# Reshaping a minibinder's interface with CbiX

The target was the cobalamin biosynthesis protein CbiX from Planctomycetota, or possibly one domain of it.

Target sequence: MQISPDAPQKLGIVIVDHGSRRAESNDLLLEIVQQFREASDYAIVEPAHMELAEPSIADAFAKCAQQGATQIVVHPYFLSPGRHWHEDIPNLAAEAAANHPGLRYEVTAPLGPHPLMLKIIEERIEDCLGQG

Starting minibinder sequence: QVVAKPGESLTIEFLVDGEPRLLILVVLEDGTRVAPAEIAPNVWVNREVSREEADFLQALASARAEYDPALRRYTASIDLTPEQLEEIRRLAQ

Predicted starting complex, target first:
Amino acid sequence: MQISPDAPQKLGIVIVDHGSRRAESNDLLLEIVQQFREASDYAIVEPAHMELAEPSIADAFAKCAQQGATQIVVHPYFLSPGRHWHEDIPNLAAEAAANHPGLRYEVTAPLGPHPLMLKIIEERIEDCLGQG
Amino acid sequence: QVVAKPGESLTIEFLVDGEPRLLILVVLEDGTRVAPAEIAPNVWVNREVSREEADFLQALASARAEYDPALRRYTASIDLTPEQLEEIRRLAQ
Repeated sequence: MQISPDAPQKLGIVIVDHGSRRAESNDLLLEIVQQFREASDYAIVEPAHMELAEPSIADAFAKCAQQGATQIVVHPYFLSPGRHWHEDIPNLAAEAAANHPGLRYEVTAPLGPHPLMLKIIEERIEDCLGQG
Repeated sequence: QVVAKPGESLTIEFLVDGEPRLLILVVLEDGTRVAPAEIAPNVWVNREVSREEADFLQALASARAEYDPALRRYTASIDLTPEQLEEIRRLAQ
């Protein structure tokens, strides 16, 4: 299938972590996604877990498409590159997109490392050292 | 030997100048075969894959493929010859 290059695209964001058997770990991603929705102008933002928990990447793609997304940006919410799991994100995105003819997708760099993380680290240290 | 059934996929990992690259085949529940095509830098869309291309990819993977039932995916790491790479490109057009 071919999509016209002149057609406007409605953007969906999928924020992905590894997934866990522990529900509280998975719930933290859902909280981050909710905060990101509130803090940003993106209309379609969905969480996903690579494995072990719902929603899966396929579930998130379907939900974005259901809301009218025609292009999905997948963001791996990982603190560091180099895990073999981040190499699996392209596979999982291709599989998730397979049921949505013409859906465009791309994968960003992972969350970390990033210069803003240094500011967060400093704040945590300062909170601990003097603020009791 | 590898035959990706409806709902399954196949990934072949290979190196180009020491860099890992992937060939991905996804078979939908209705039997339609698709694979990623890059339409702009880092922007992908899935294209239909012919039976001939799918058969070639499956044959390439058959000696080395491992199946992950949780992902319903065959994965193989293969040293592809230049002749094999050229045939894959031809079949994808």

All structures and binding outcomes here were computed, and none was measured in an experiment.

## The target's helix and neighboring strand

The first mutant was Ser9→Arg/Asn42→Gly. The binder's Ser9 had hydrogen-bonded to target Glu95, and Asn42 to the backbone of target Val107. After these mutations, the binder showed a large loss in predicted affinity relative to the starting design, which remained the current lead. No reliable pose emerged, so neither change could be singled out.

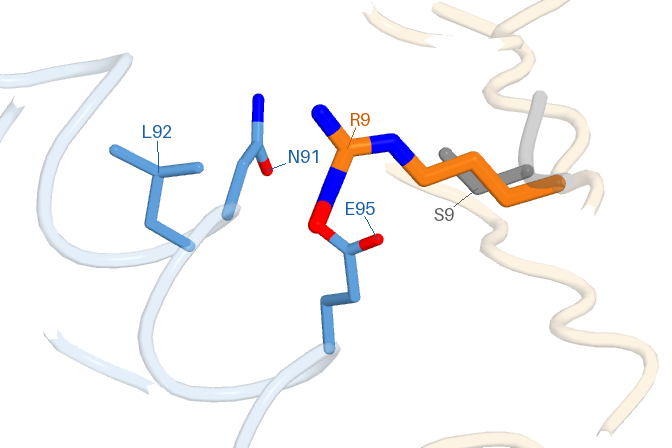
Ser9→Arg near target Asn91, Leu92 and Glu95, with the old side chain gray, the new one orange and target residues blue. Dashes in these pictures mark polar contacts in a single prediction; the text counts only contacts that most of the models share.

Next came Val26→Ile/Asn42→Phe/Trp44→Met. Besides that Asn42 bond, this involved Val26, which lay against target Glu95 and Ala98, and Trp44, which met target Tyr105 through both packing and a backbone hydrogen bond. Bearing these substitutions, the binder was predicted to bind much less strongly. Its placement was uncertain, but methionine may have been a poor replacement for a broad aromatic surface.

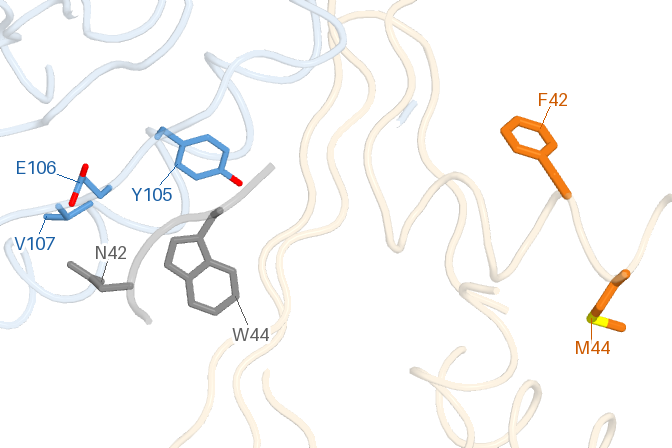
Trp44→Met and Asn42→Phe, overlaid on the lead's pose by target Tyr105, Glu106 and Val107.

In Leu22→His/Val45→Thr/Arg73→Gly, the original leucine had grazed target Glu87 and Asn91, and the valine had rested on target Gly102. The arginine had formed salt bridges with target Asp88 and Glu95 and leaned on Asn91. The bottom line was poorer predicted binding. His22 packed against target Glu87 and Asn91, and Thr45 bonded to the target's Leu103 backbone, but Gly73 made no lasting contact. Hydrogen bonds from Thr11 to target Asn91 and from Asn46 to target Ala94 also vanished. These losses probably outweighed the gains.

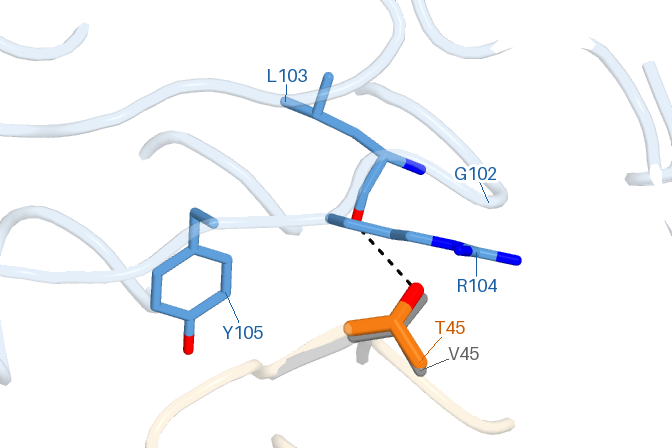
Val45→Thr beside target Gly102, Leu103, Arg104 and Tyr105.

Leu28→Trp/Asn46→Phe replaced a leucine resting on target Ala98 and an asparagine hydrogen-bonded to target Tyr105 and the Ala94 backbone. Against the target, this mutant was predicted to perform far worse than the current lead. The model could not place it convincingly. Phenylalanine cannot make side-chain hydrogen bonds, and either new ring may have crowded the helix.

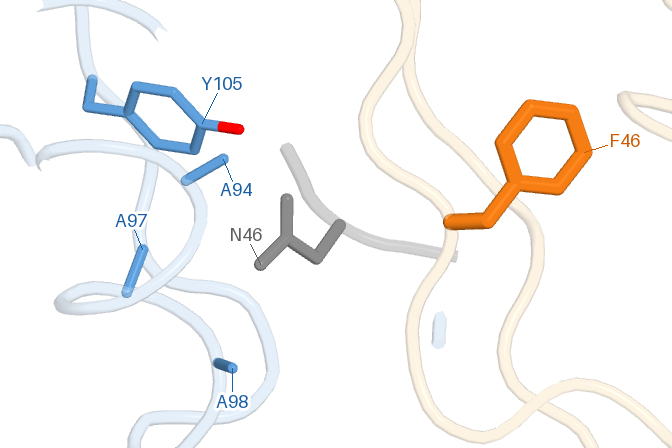
Asn46→Phe, overlaid on the lead's pose among target Ala94, Ala97, Ala98 and Tyr105.

Leu22→Tyr/Pro36→Leu/Asn46→Glu changed the same asparagine and two marginal contacts, Leu22 near target Glu87 and Asn91, and Pro36 near target Ala94 and Tyr105. After these mutations, computed affinity fell steeply. No dependable pose was found. Glutamate is charged and cannot donate a side-chain hydrogen bond, which plausibly suited it badly to a site beside backbone carbonyls.

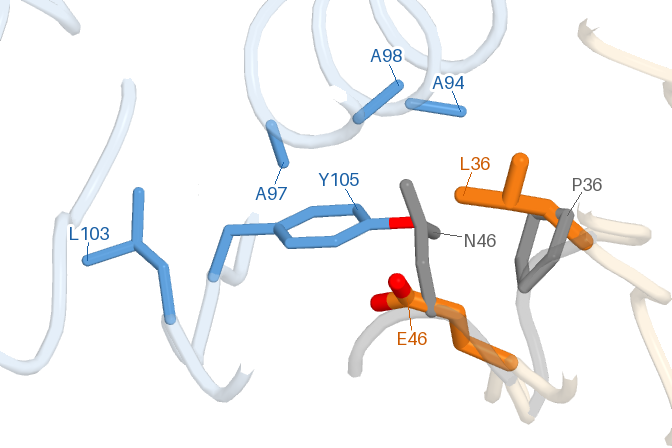
Asn46→Glu and Pro36→Leu, overlaid on the lead's pose near target Ala94, Ala97, Ala98, Leu103 and Tyr105.

Ser9→Tyr/Leu10→Val altered the binder's first strand, where Ser9 bonded to target Glu95 and Leu10 had no steady target contact. With this pair, the binder was expected to bind far more weakly. The complex was too uncertain to interpret, though tyrosine may have been too bulky for the serine's place.

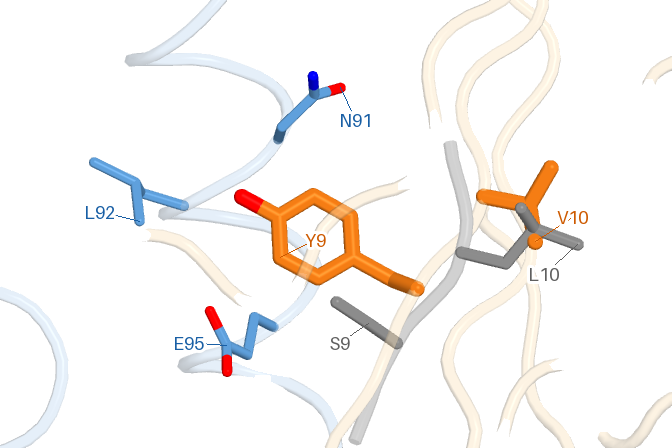
Ser9→Tyr and Leu10→Val near target Asn91, Leu92 and Glu95.

Asn46→His/Arg73→Pro exchanged both the asparagine beside target Ala94 and Tyr105 and the arginine bridging target Asp88 and Glu95. The upshot was much poorer predicted binding, without a credible pose. Proline removes the positive charge and tends to disrupt strands, so histidine was not necessarily responsible.

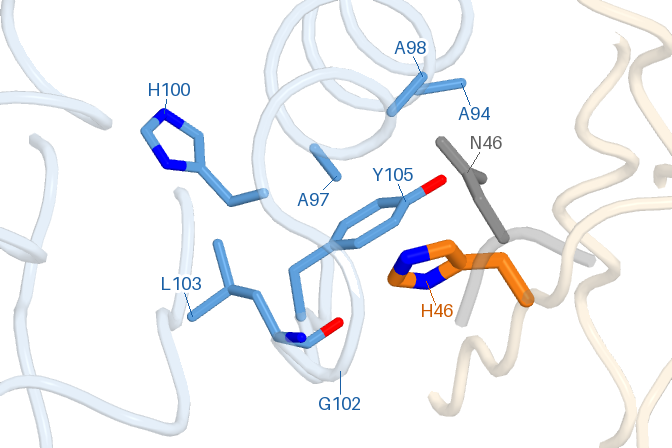
Asn46→His amid target Ala94, Ala97, Ala98, His100, Gly102, Leu103 and Tyr105.

## The strand pairing and the acidic patch

Leu22→Ile/Ile39→Gln/Trp44→Arg changed Leu22's glancing contact with target Glu87 and Asn91, Ile39's packing against target Arg104, and Trp44's against target Tyr105. In the model, this mutant performed far worse than the current lead. Its position was unresolved, but a second failure involving Trp44 suggested that its ring mattered.

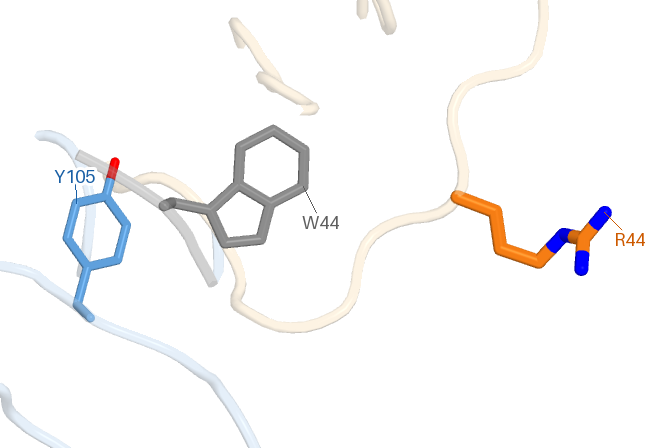
Trp44→Arg, overlaid on the lead's pose next to target Tyr105.

Before Pro36→Ser/Asn42→Gly/Leu71→Arg, Pro36 only brushed target Ala94 and Tyr105, Asn42 bonded to the target's Val107 backbone, and Leu71 had no persistent target partner. After these mutations, the binder showed a gain in predicted affinity and became the current lead.

Ser36 packed against target Ala94 and hydrogen-bonded to Tyr105, Gly42 paired backbone to backbone with target Val107, and Arg71 formed a salt bridge with target Asp88. Val43, Trp44 and Asn46 gained contacts with target Glu106, Pro90 and Ala97, respectively. Ser9's hydrogen bond and Ile39's packing were lost, as was an unfavorable approach of Glu13 to target Glu87. The binder may have settled more snugly along the target's strand, but no single mutation could be credited.

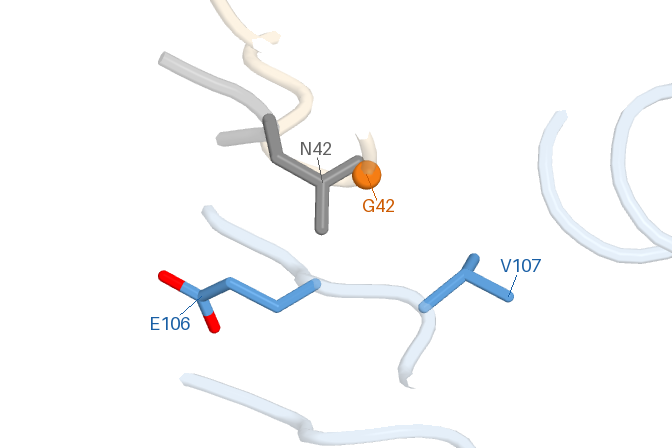
Asn42→Gly beside target Glu106 and Val107.

Val26→Leu/Gly42→Tyr/Arg47→Asn was built on this new lead. Val26 had nestled against target Ala94, Glu95 and Ala98, Gly42 had paired with target Val107, and Arg47 had skimmed target Gly102. Bearing these substitutions, the binder was predicted to bind much less strongly and had no trustworthy pose. As in the second mutant, a larger residue at 26 came with an aromatic at 42, and either might have prevented a close fit.

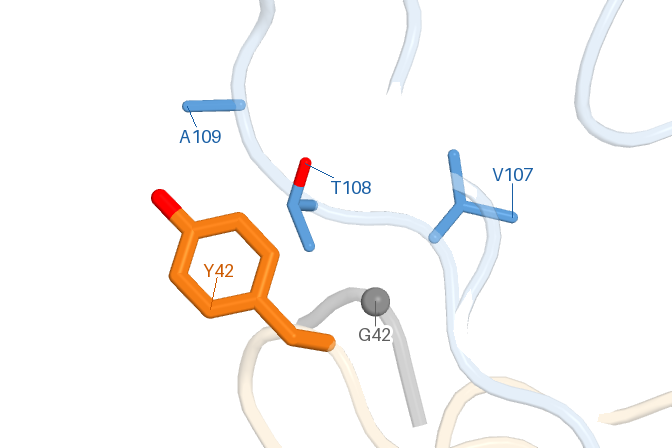
Gly42→Tyr near target Val107, Thr108 and Ala109.

Gly42→Asn/Ala76→Asp/Ile78→Leu restored the asparagine opposite target Val107 and changed two strand residues lacking regular target contacts. The net result was far poorer predicted binding. Asn42 kept the backbone bond, but Trp44 lost target Pro90 and Asn46 lost its bond to target Ala97. Neither Asp76 nor Leu78 engaged the target. The contacts did not explain so large a drop; the aspartate may have unsettled the binder's fold.

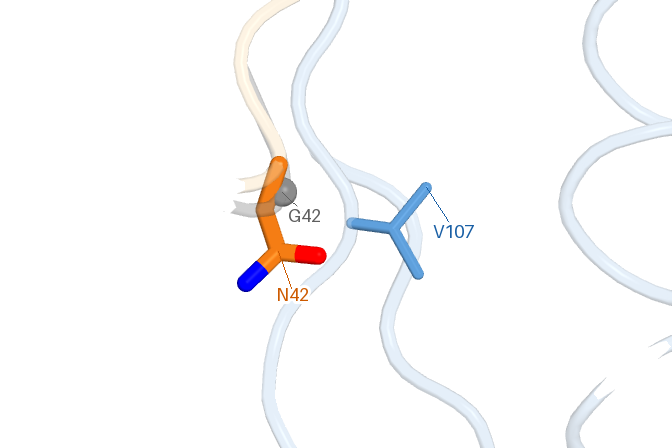
Gly42→Asn opposite target Val107.

In Phe14→Tyr/Ile39→Val/Arg71→Ser, only the arginine had held a steady target contact, its salt bridge with Asp88. This mutant was predicted to perform about on par with the current lead, which was kept. None of the new residues gripped the target. The bridge therefore seemed dispensable, perhaps because Arg73 also reached target Asp88.

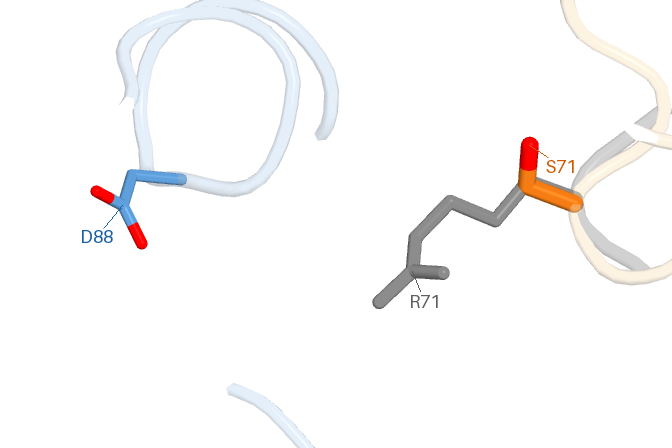
Arg71→Ser near target Asp88.

## The helix face and its end

Ser9→Arg/Val34→Ser replaced a serine that now only grazed target Glu95 and a valine lying on target Ala98. After these mutations, predicted affinity dropped sharply. Arg9 formed a salt bridge with target Glu95 and Ser34 still met target Ala98, but Asn46 lost hydrogen bonds to the target backbone at Ala97, Gly102 and Leu103. A new salt bridge evidently did not guarantee a better interface.

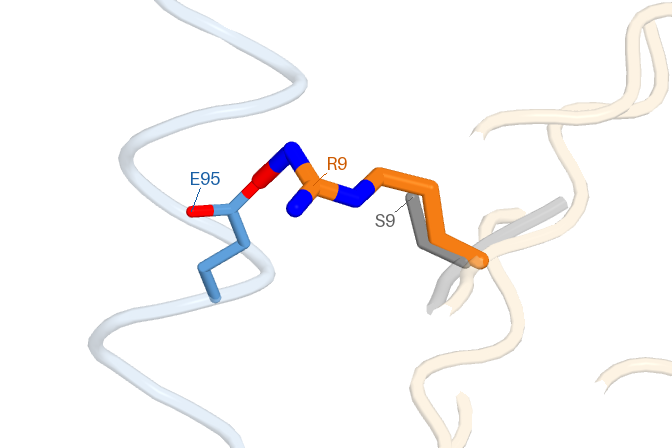
Ser9→Arg beside target Glu95.

Ile24→Asn/Trp44→Lys/Arg73→His changed three well-connected residues. Ile24 had covered target Pro90, Asn91 and Ala94, Trp44 had lain against target Pro90 and Tyr105, and Arg73 had engaged target Asp88, Asn91 and Glu95. So substituted, the binder was expected to bind far less strongly. Asn24 retained only target Ala94, Lys44 kept target Tyr105 but not Pro90, and His73 held target Asn91 without either salt bridge. Gly42's backbone bond also disappeared. Contacts regained by Ser9, Ile39 and Val45 apparently could not offset the lost nonpolar packing and charge pairing.

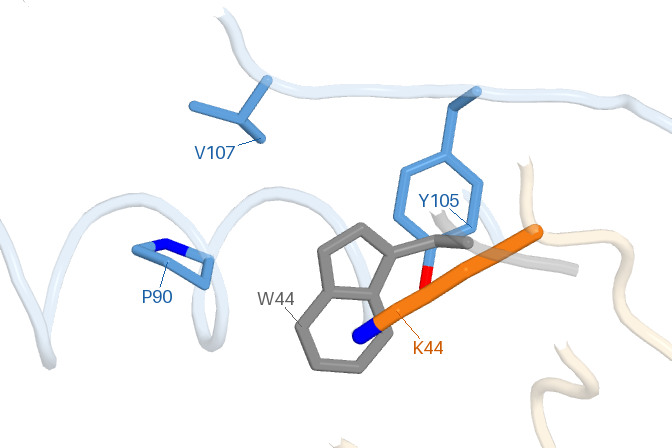
Trp44→Lys near target Pro90, Tyr105 and Val107.

Leu28→Lys/Val34→Ser changed two residues that both rested on target Ala98. On balance, predicted binding was essentially unaffected, and the current lead stood. Both new residues kept that contact, Lys28 added a hydrogen bond to the target's Ala98 backbone, and Ser36 gained packing against target Tyr105. Asn46 lost the same bonds as in Ser9→Arg/Val34→Ser. Those losses alone thus seemed insufficient to explain that earlier drop, casting suspicion on Arg9, although Lys28 may have compensated here.

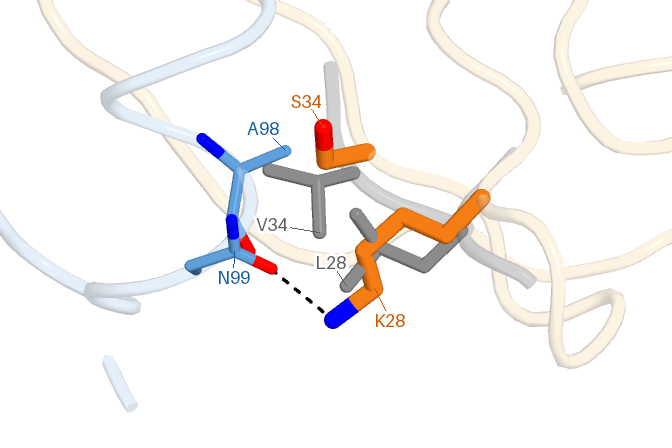
Leu28→Lys and Val34→Ser beside target Ala98 and Asn99.

Leu10→Val/Leu28→Lys combined a position without steady target contact and the leucine on target Ala98. Against the target, this mutant was predicted to perform better than the current lead, and replaced it. Lys28 still packed against target Ala98 and now hydrogen-bonded to Asn99, while Asn46 lost its bond to target Ala97. Lysine's long stem and polar tip likely suited the helix end. Val10 stayed off the interface, but could have contributed indirectly.

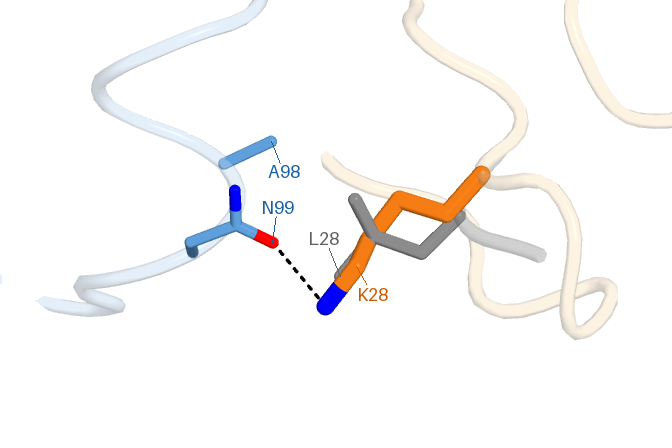
Leu28→Lys next to target Ala98 and Asn99.

## The complex as a whole

The best design carried Leu10→Val/Leu28→Lys/Pro36→Ser/Asn42→Gly/Leu71→Arg. It was predicted to bind better than the starting design, with a confidently modelled interface.

Final sequence: QVVAKPGESVTIEFLVDGEPRLLILVVKEDGTRVASAEIAPGVWVNREVSREEADFLQALASARAEYDPARRRYTASIDLTPEQLEEIRRLAQ

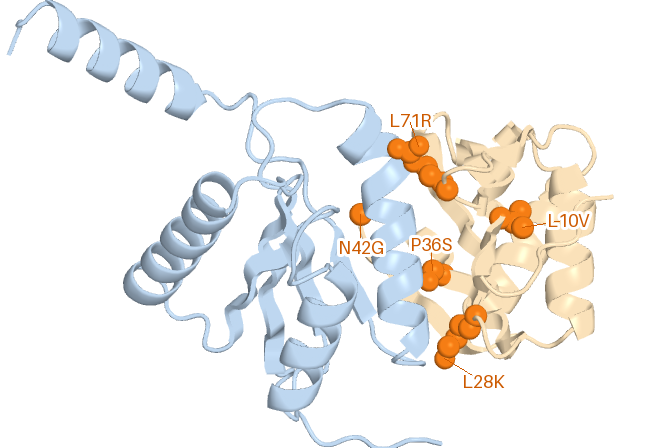
The final complex, with the target pale blue, the binder pale orange and side chains that differ from the start as orange spheres.

With every mutation tested in combination, preferences at single positions remain inferences. The predictions favor compact nonpolar residues, Ile24, Val26 and Val34, over the target's helix face at Pro90, Ala94 and Ala98. They favor backbone pairing with the target's strand through a small Gly42 and an aromatic Trp44, which also spans target Pro90 and Tyr105.

Polar groups appear to complete the fit: Ser36 toward target Tyr105, Asn46 toward the target's Gly102 and Leu103 backbone, Lys28 toward target Asn99, and Thr11 and Arg73 toward target Asn91. Arg73 also supplies a positive charge for target Asp88, while a second at 71 looks optional.

The predictions argue against large side chains at binder positions 9 and 26, aromatics at 42 and an acid at 76, and against giving up Trp44, Asn46 or Arg73.